A surface that mixes charged and greasy side chains poses a double problem: a binder must cover the nonpolar groups while offering the polar ones something in exchange for the water they lose. This site set a helix rich in arginine, aspartate, glutamine and lysine beside a stretch of methionines, cysteine and aromatic residues. It belonged to a bacterial protein annotated as RNA signal recognition particle 4.5S RNA. Every structure and every effect on binding described here was a computational judgment, with nothing measured.

The target sequence was: MPKYVDGFVLPVPKKNLAAYFKMAKAASKVWRDHGALEYRECVGEDMKVKFGTPFPKQMNCKPSETVVFSWIVYKSRAHRDQVNAKVMKDPRIAEMCDEKNMPFDAKRMLYGGFSVAVEI

The starting design was a two-helix minibinder of 68 residues: GKMTRREARRELKKAQKAYVEAMEEAVRRIREEGLSDEEAERLIAEVYDTYGPPAMQAFFAMMSLLSS

Structure prediction before any mutation:
Amino acid sequence: MPKYVDGFVLPVPKKNLAAYFKMAKAASKVWRDHGALEYRECVGEDMKVKFGTPFPKQMNCKPSETVVFSWIVYKSRAHRDQVNAKVMKDPRIAEMCDEKNMPFDAKRMLYGGFSVAVEI
Amino acid sequence: GKMTRREARRELKKAQKAYVEAMEEAVRRIREEGLSDEEAERLIAEVYDTYGPPAMQAFFAMMSLLSS
Repeated sequence: MPKYVDGFVLPVPKKNLAAYFKMAKAASKVWRDHGALEYRECVGEDMKVKFGTPFPKQMNCKPSETVVFSWIVYKSRAHRDQVNAKVMKDPRIAEMCDEKNMPFDAKRMLYGGFSVAVEI
Repeated sequence: GKMTRREARRELKKAQKAYVEAMEEAVRRIREEGLSDEEAERLIAEVYDTYGPPAMQAFFAMMSLLSS
């Protein structure tokens, strides 16, 4: 059974990065406690590329924004679906949804599930 | 019309409960019926395909309201 990945790409205002990573750190603990194999949150760094389409351009980022690339790794599709059910009932997730404002615009977030086709 | 924060929280809670309960029932059935790994994976995927998208849709709707 191939491993499975949830992937995320989103613009985050630079002024909100500390709040974003505080929330991400709390979320990572919940997913890891329920068995996710990896949880990564990466901030864009080398984004001025000359071939292909740069992430900030594709995401319509303002100069005040950066791109975050994140993923969660699971043992299989079935494992991912079970972990997500456990996460959804975890009271720590409900506590995050009590925030008055998210540090990012959810409407601009890309999300999808991926089956691992190649790994070493 | 646009959904209020209270309505979005209600829909999110309802959709999450449906997904969690369906998944717990699938896990119970896998154990009780002794399903093979392949059968179990198919059943779990079917639960997600039915209940997962509504729960994700409700979650994104709530996050969008909190982003405003």

Each round altered the parent, meaning the best design so far, and was compared with it.

In round 1, changing Ala45 to Asn in the binder's second helix reduced predicted binding. Alanine had only grazed target Arg77 and Asp81, whereas asparagine rested against Arg77. The closer contact did not explain the loss, though a bulkier polar group may have been awkward to accommodate there.

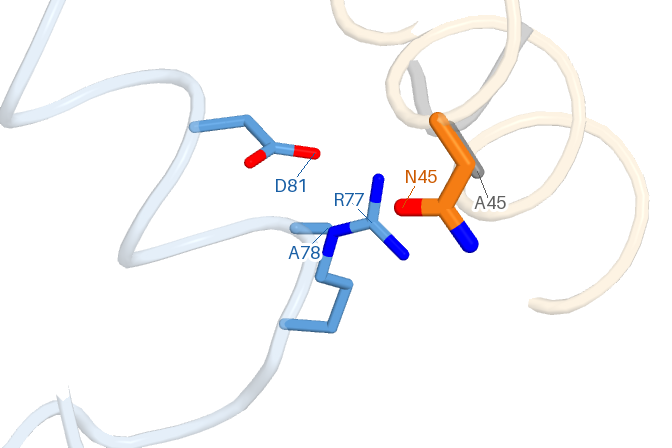
Binder Ala45 to Asn is shown with the old side chain in gray, the new one in orange, and target Arg77, Ala78 and Asp81 in blue. These views use one predicted model apiece and draw its polar contacts as dashes; only those that persist from model to model count as bonds in the text.

Round 2 took Tyr48 to Asn, also in the second helix, and was strongly disfavored by the calculation. The tyrosine had lain against target Arg80 and Asp81, and without it the binder could not be placed reliably. A small amide presumably could not replace the ring's broad surface.

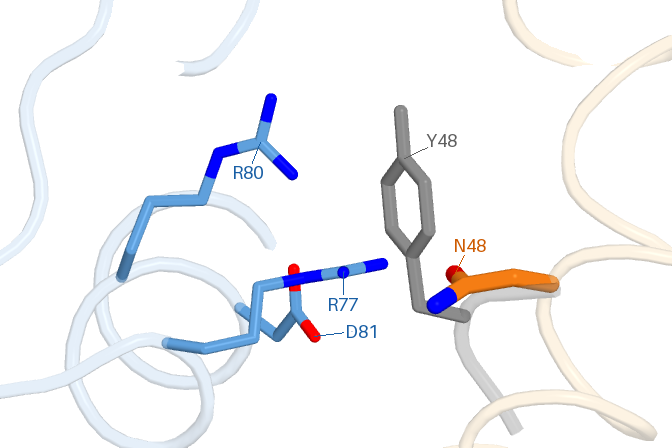
Binder Tyr48 to Asn is shown with target Arg77, Arg80 and Asp81.

Glu24 to Gln, on the binder's first helix, came out far behind in the prediction in round 3. Glutamate had formed a salt bridge with target Lys89, and the variant had no dependable binding geometry. Glutamine has nearly the same shape but is neutral, which suggested that the charge mattered.

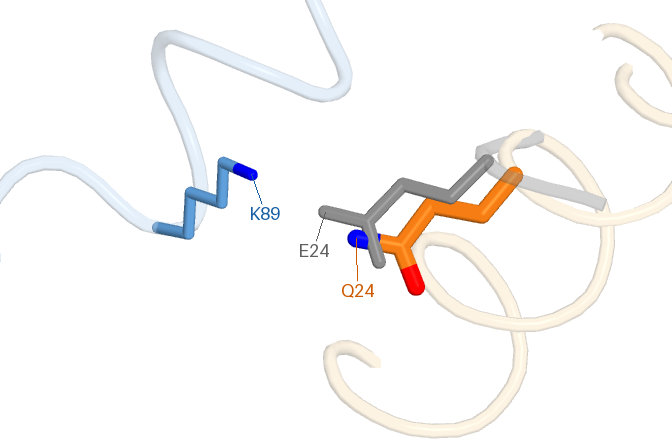
Binder Glu24 to Gln is shown with target Lys89.

Round 4 combined Met23 to Thr with Tyr48 to Asp, leaving predicted binding about unchanged. Met23 had covered target Asp81, Gln82 and Ala85, but the binder now shifted, with both new residues skimming target Lys89 and Asp48 also near Ala85. Binder Glu24 lost its salt bridge and Tyr19 its hydrogen bond to the target Asp81 backbone. In exchange, binder Arg5 and Gln16 hydrogen-bonded to target Asn101 and the Met88 backbone, respectively, and binder Leu12 met target Cys97. The new arrangement apparently offset the losses, but the parent was retained.

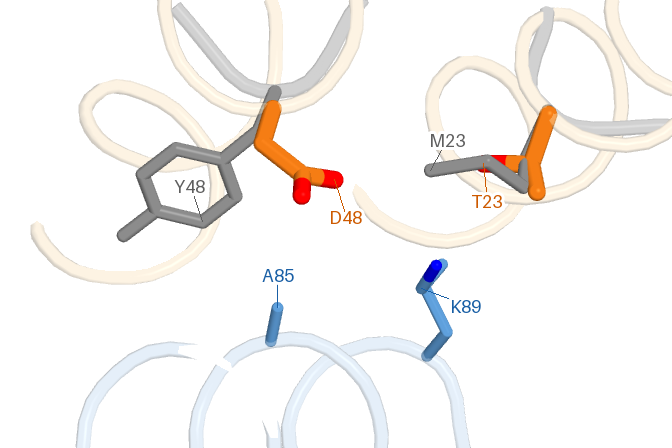
Binder Met23 to Thr and Tyr48 to Asp are shown with target Ala85 and Lys89, with the old binder laid onto the new pose.

Glu41 to Asn, in round 5, was computed to be roughly neutral. This second-helix glutamate had leaned on target Met1, while asparagine only brushed Met1 and Ala78. Unlike Glu24, it had no salt bridge to lose, and its contact seemed to count for little.

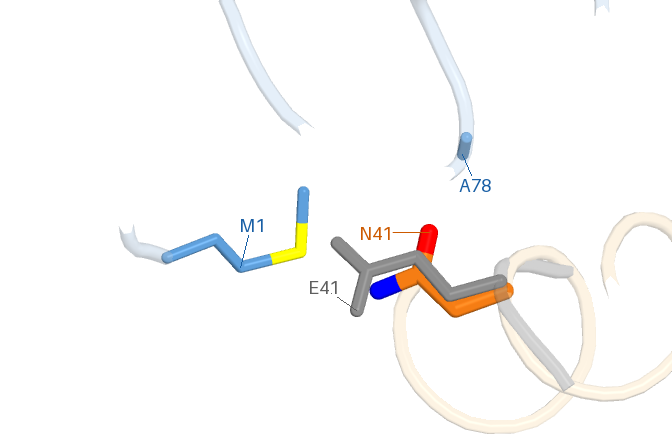
Binder Glu41 to Asn is shown with target Met1 and Ala78.

In round 6, Leu66 to Ile gave what was expected to be a weaker binder. At the end of the second helix, leucine had both touched target Met102 and shared a backbone-to-backbone hydrogen bond with it. Isoleucine kept only the packing. It branches closer to the main chain, which may have made for a poorer local fit.

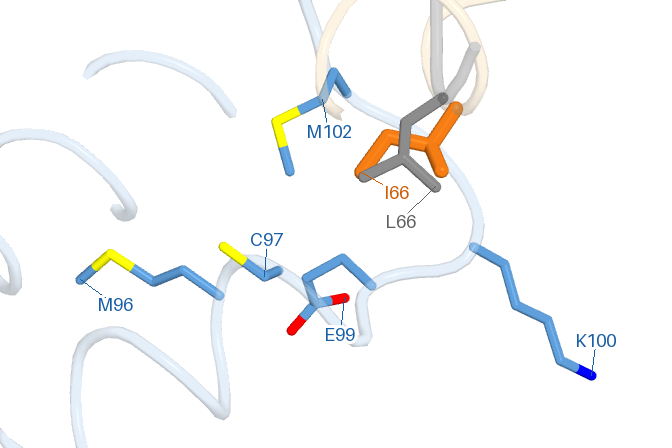
Binder Leu66 to Ile is shown with target Cys97, Lys100 and Met102.

Round 7 changed Tyr48 to Trp, and predicted binding was sharply reduced. Where tyrosine had fitted against target Arg80 and Asp81, tryptophan left the binder's placement uncertain. Being aromatic was evidently not enough, perhaps because the double ring was too large or lacked the hydroxyl.

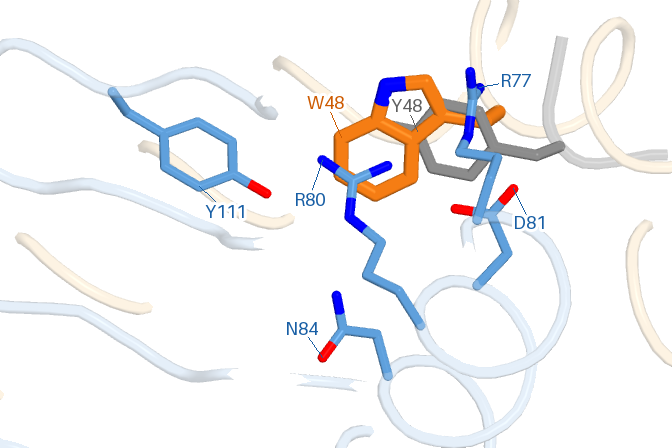
Binder Tyr48 to Trp is shown with target Arg77, Arg80, Asp81, Asn84 and Tyr111.

Round 8 changed Phe59 to Leu in the second helix, and predicted binding was improved. Phenylalanine had pressed on target Cys97, whereas leucine lay only lightly against Met88 and Cys97. Binder Tyr19 gained contact with target Asn84, while binder Ala55 lost its contact with Met88. The smaller hydrophobic side chain may have let its neighbors settle better. This design became the parent.

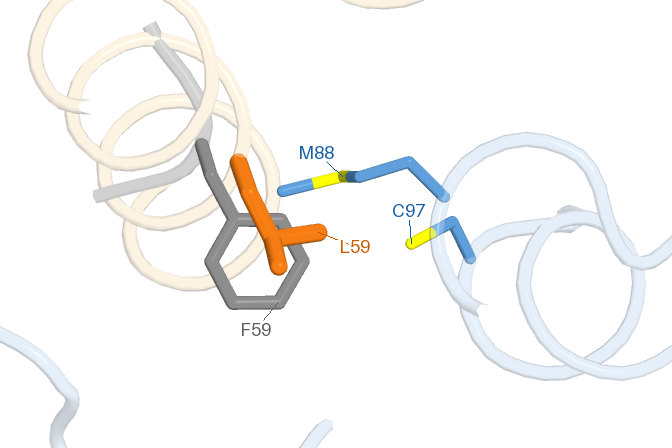
Binder Phe59 to Leu is shown with target Met88 and Cys97.

Tyr19 to Trp, on the first helix, was computed to be highly unfavorable in round 9. Tryptophan still covered target Asn84, Ala85 and Met88, but the hydrogen bond to the Asp81 backbone disappeared, and binder Met56 came away from Met88. Since the ring's packing survived, the tyrosine hydroxyl was probably an important part of what was lost.

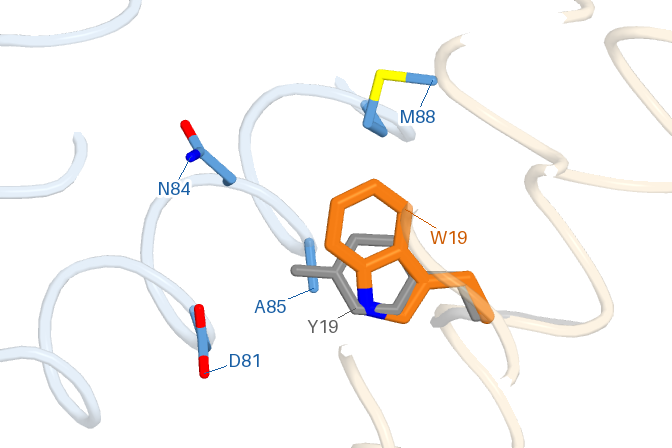
Binder Tyr19 to Trp is shown with target Asp81, Asn84, Ala85 and Met88.

Round 10 paired Tyr19 to Phe with Tyr48 to Asn and fell far behind in the prediction. The pair removed both the hydroxyl that bonded to target Asp81 and the ring beside target Arg80, and no trustworthy complex emerged. The phenylalanine's own effect could not be separated out.

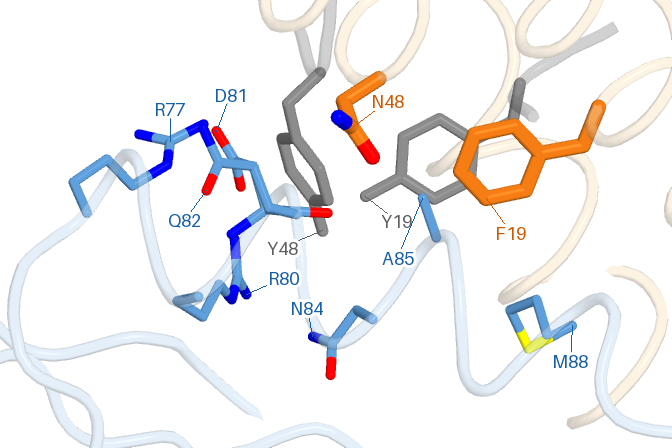
Binder Tyr19 to Phe and Tyr48 to Asn are shown with target Arg80, Asp81, Asn84, Ala85 and Met88.

Round 11 applied Tyr48 to Asn alone to the Leu59 parent, and the calculation again strongly disfavored it. With the ring gone from target Arg80 and Asp81, the binder had no well-defined position. This substitution could thus have accounted for the previous result by itself.

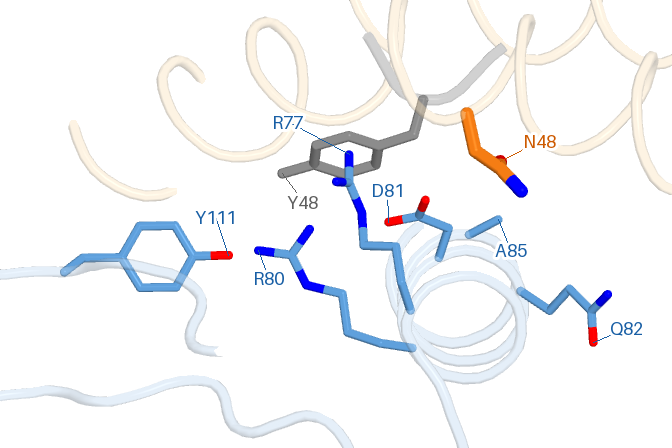
Binder Tyr48 to Asn is shown with target Arg77, Arg80, Asp81 and Tyr111.

In round 12, Ala61 to Glu came out ahead in the prediction and was carried forward. Neither side chain at this second-helix position made lasting contact with the target, so the contacts did not explain the gain.

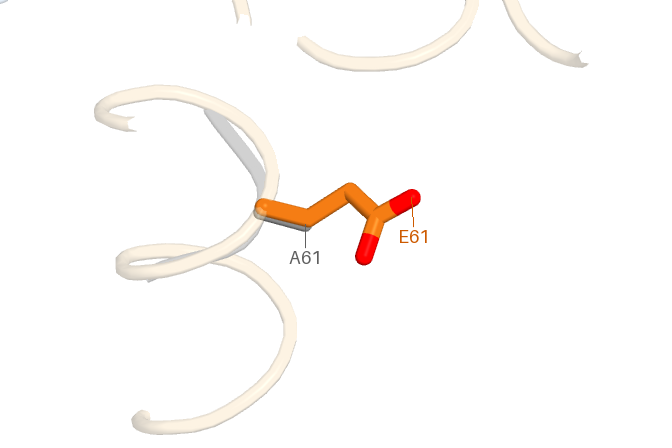
Binder Ala61 to Glu is shown, with no target residue close enough to be drawn.

Tyr19 to His and Met23 to Phe, made together in round 13, greatly reduced predicted binding. The original residues, a turn apart, had jointly covered target Asp81, Gln82, Asn84, Ala85 and Met88, and the variant could not be positioned with confidence. Histidine may have been too short to reach the Asp81 backbone, or phenylalanine too rigid to replace methionine, but neither was tested alone.

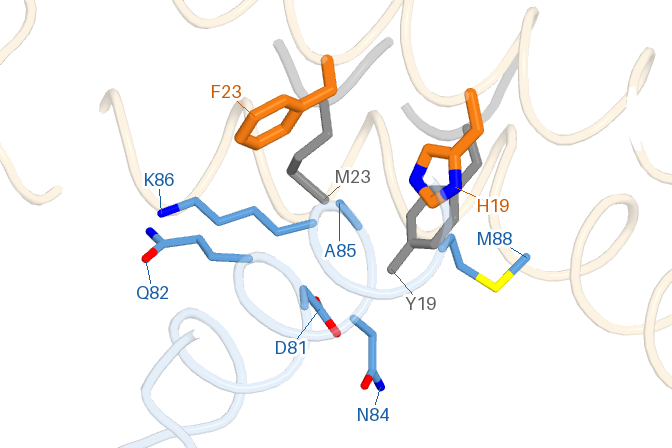
Binder Tyr19 to His and Met23 to Phe are shown with target Asp81, Gln82, Asn84, Ala85 and Met88.

Round 14 joined Asp49 to Glu with Leu66 to Ile and was computed to be unfavorable. Although glutamate kept the charge, the longer side chain lost the salt bridge to target Arg77. Binder Tyr19 and Tyr48 also lost packing against target Asn84 and Arg80, respectively, while binder Ala55 and Ser67 gained contacts. This time Ile66 preserved leucine's contacts with target Cys97 and Met102, including the backbone hydrogen bond, so isoleucine did not always break that bond. The loss could not be assigned to either substitution.

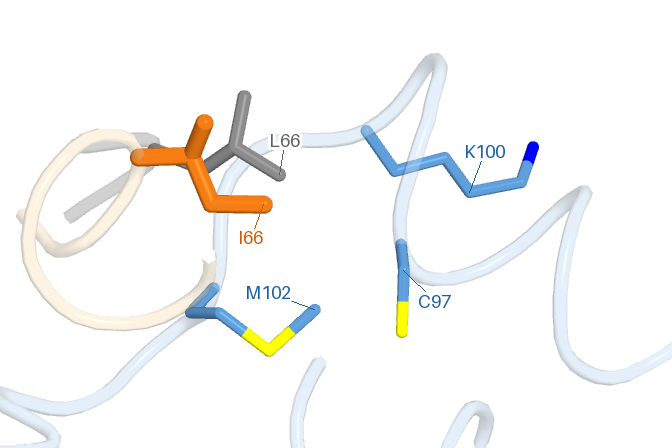
Binder Leu66 to Ile is shown with target Cys97, Lys100 and Met102.

With Glu24 to Phe, round 15 produced what was expected to be a much weaker binder. The ring lay against target Lys89 but could not form a salt bridge. Together with the glutamine result, this implied that the lysine was best met by a negative charge.

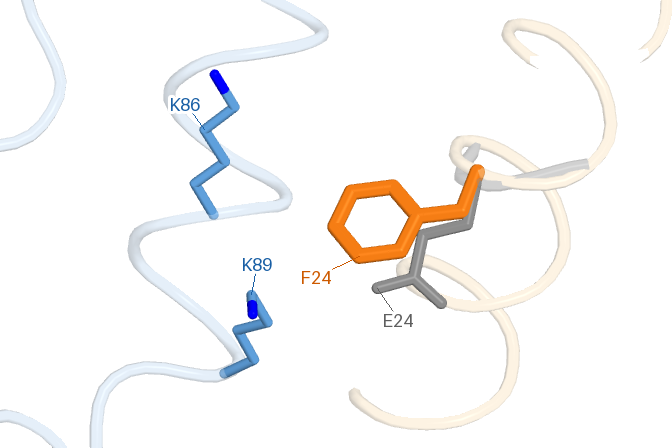
Binder Glu24 to Phe is shown with target Lys86 and Lys89.

Met56 to Phe, in the second helix, was favored by the calculation in round 16 and joined the parent. Methionine had touched target Met88 and Tyr111, while the ring settled against Asn84 and Met88. Binder Tyr19 gained a hydrogen bond to the target Ala85 backbone, and binder Ser64 gained one to target Asp105. Binder Met62 met target Cys97, although binder Met63 left target Ala106. A stiffer, broader side chain may have seated both helices better.

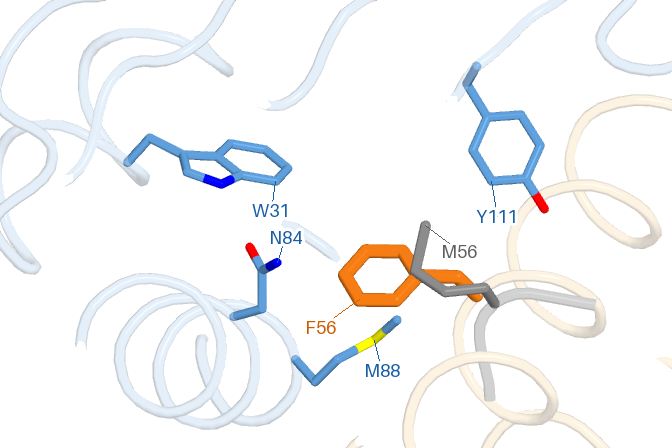
Binder Met56 to Phe is shown with target Trp31, Asn84, Met88 and Tyr111.

Round 17 combined Val27 to Glu with Ala45 to Ser and improved predicted binding, so both were kept. On the first helix, valine had scarcely reached target Gln82, whereas the longer, polar glutamate hydrogen-bonded to it. Serine, smaller than the asparagine tried earlier, kept alanine's glancing contact with target Arg77 and Asp81. The new bond was a plausible contributor, but neither substitution was isolated.

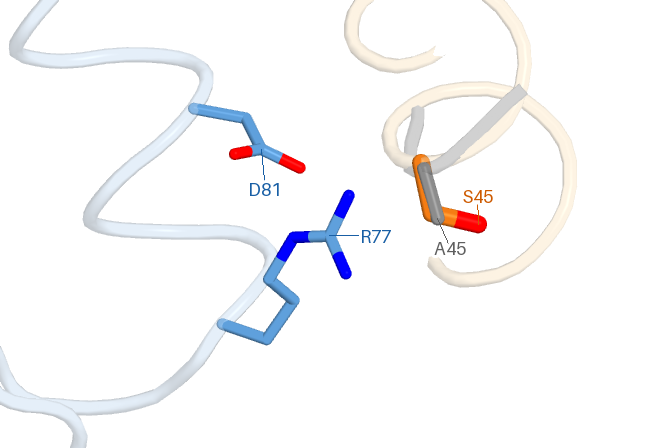
Binder Ala45 to Ser is shown with target Arg77 and Asp81.

In round 18, Lys14 to Arg came out about level in the prediction and was not adopted. It exchanged one positive side chain for another at a first-helix position where neither consistently touched the target.

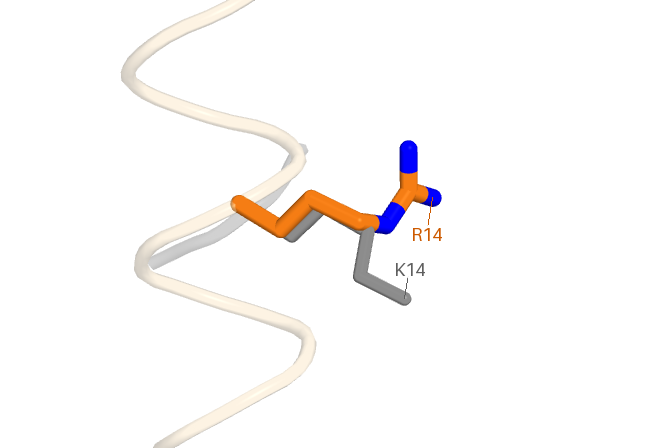
Binder Lys14 to Arg is shown, with no target residue close enough to be drawn.

Arg5 to Lys, in round 19, left predicted binding essentially unchanged, and the parent stood. Near the start of the first helix, arginine had by now only a faint contact with target Lys100, and lysine made no persistent one. There was apparently little to lose.

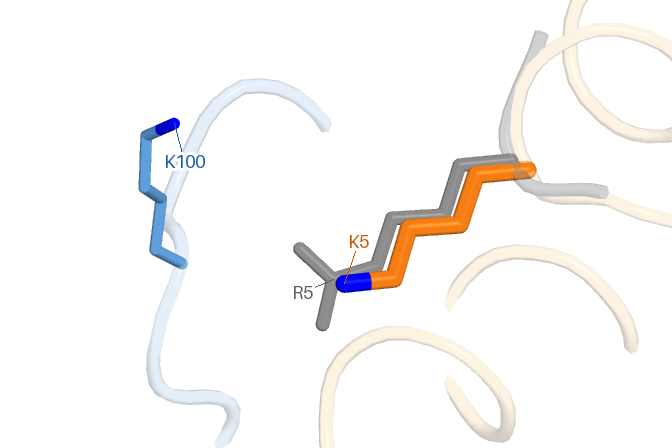
Binder Arg5 to Lys is shown with target Lys100.

The best design overall was the one from round 17: GKMTRREARRELKKAQKAYVEAMEEAERRIREEGLSDEEAERLISEVYDTYGPPAFQALFEMMSLLSS

It carried Phe59 to Leu, Ala61 to Glu, Met56 to Phe, Val27 to Glu and Ala45 to Ser. It came out far ahead of the starting design in the prediction, with a confidently modelled interface.

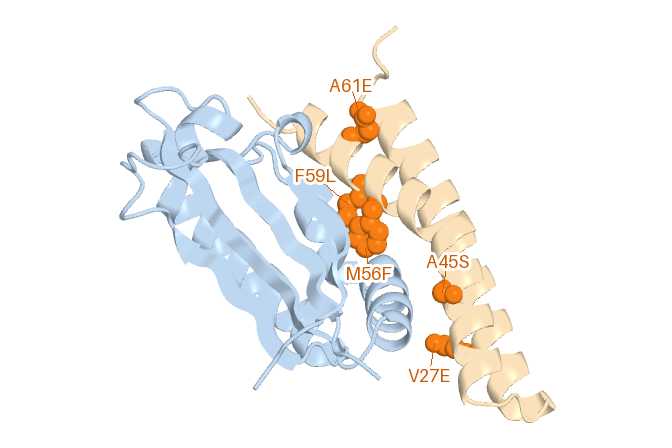
The whole final complex is shown with the target in pale blue, the binder in pale orange, and the side chains that differ from the start as orange spheres.

Against this target, the predictions favored two binder tyrosines along the target helix. Tyr19 covered target Asn84, Ala85 and Met88 while hydrogen-bonding to the backbone, and Tyr48 lay against target Arg80 and Asp81, with a hydrogen bond to Arg80 in the final model. Binder Met23 and Ile44 added nonpolar packing nearby. Around this center the calculations favored acidic side chains, most clearly Glu24 opposite target Lys89. Asp49 opposite target Arg77 and Glu27 beside target Gln82 had support only from paired substitutions.

Over the greasier part of the site, the predictions preferred binder Phe56 and the smaller Leu59 against target Met88. Binder Phe60, Met62, Met63 and Leu66 extended the cover across target Cys97, Met102, Phe104, Met109 and Tyr111. Binder position 45 appeared best kept small, and Glu61 was favored without any steady contact, while positions 5, 14 and 41 tolerated the substitutions tried. The predictions argued against neutralizing Glu24, putting isoleucine at position 66, or replacing either tyrosine, a loss that was absorbed only once, when Asp48 came with Thr23 and the whole binder shifted.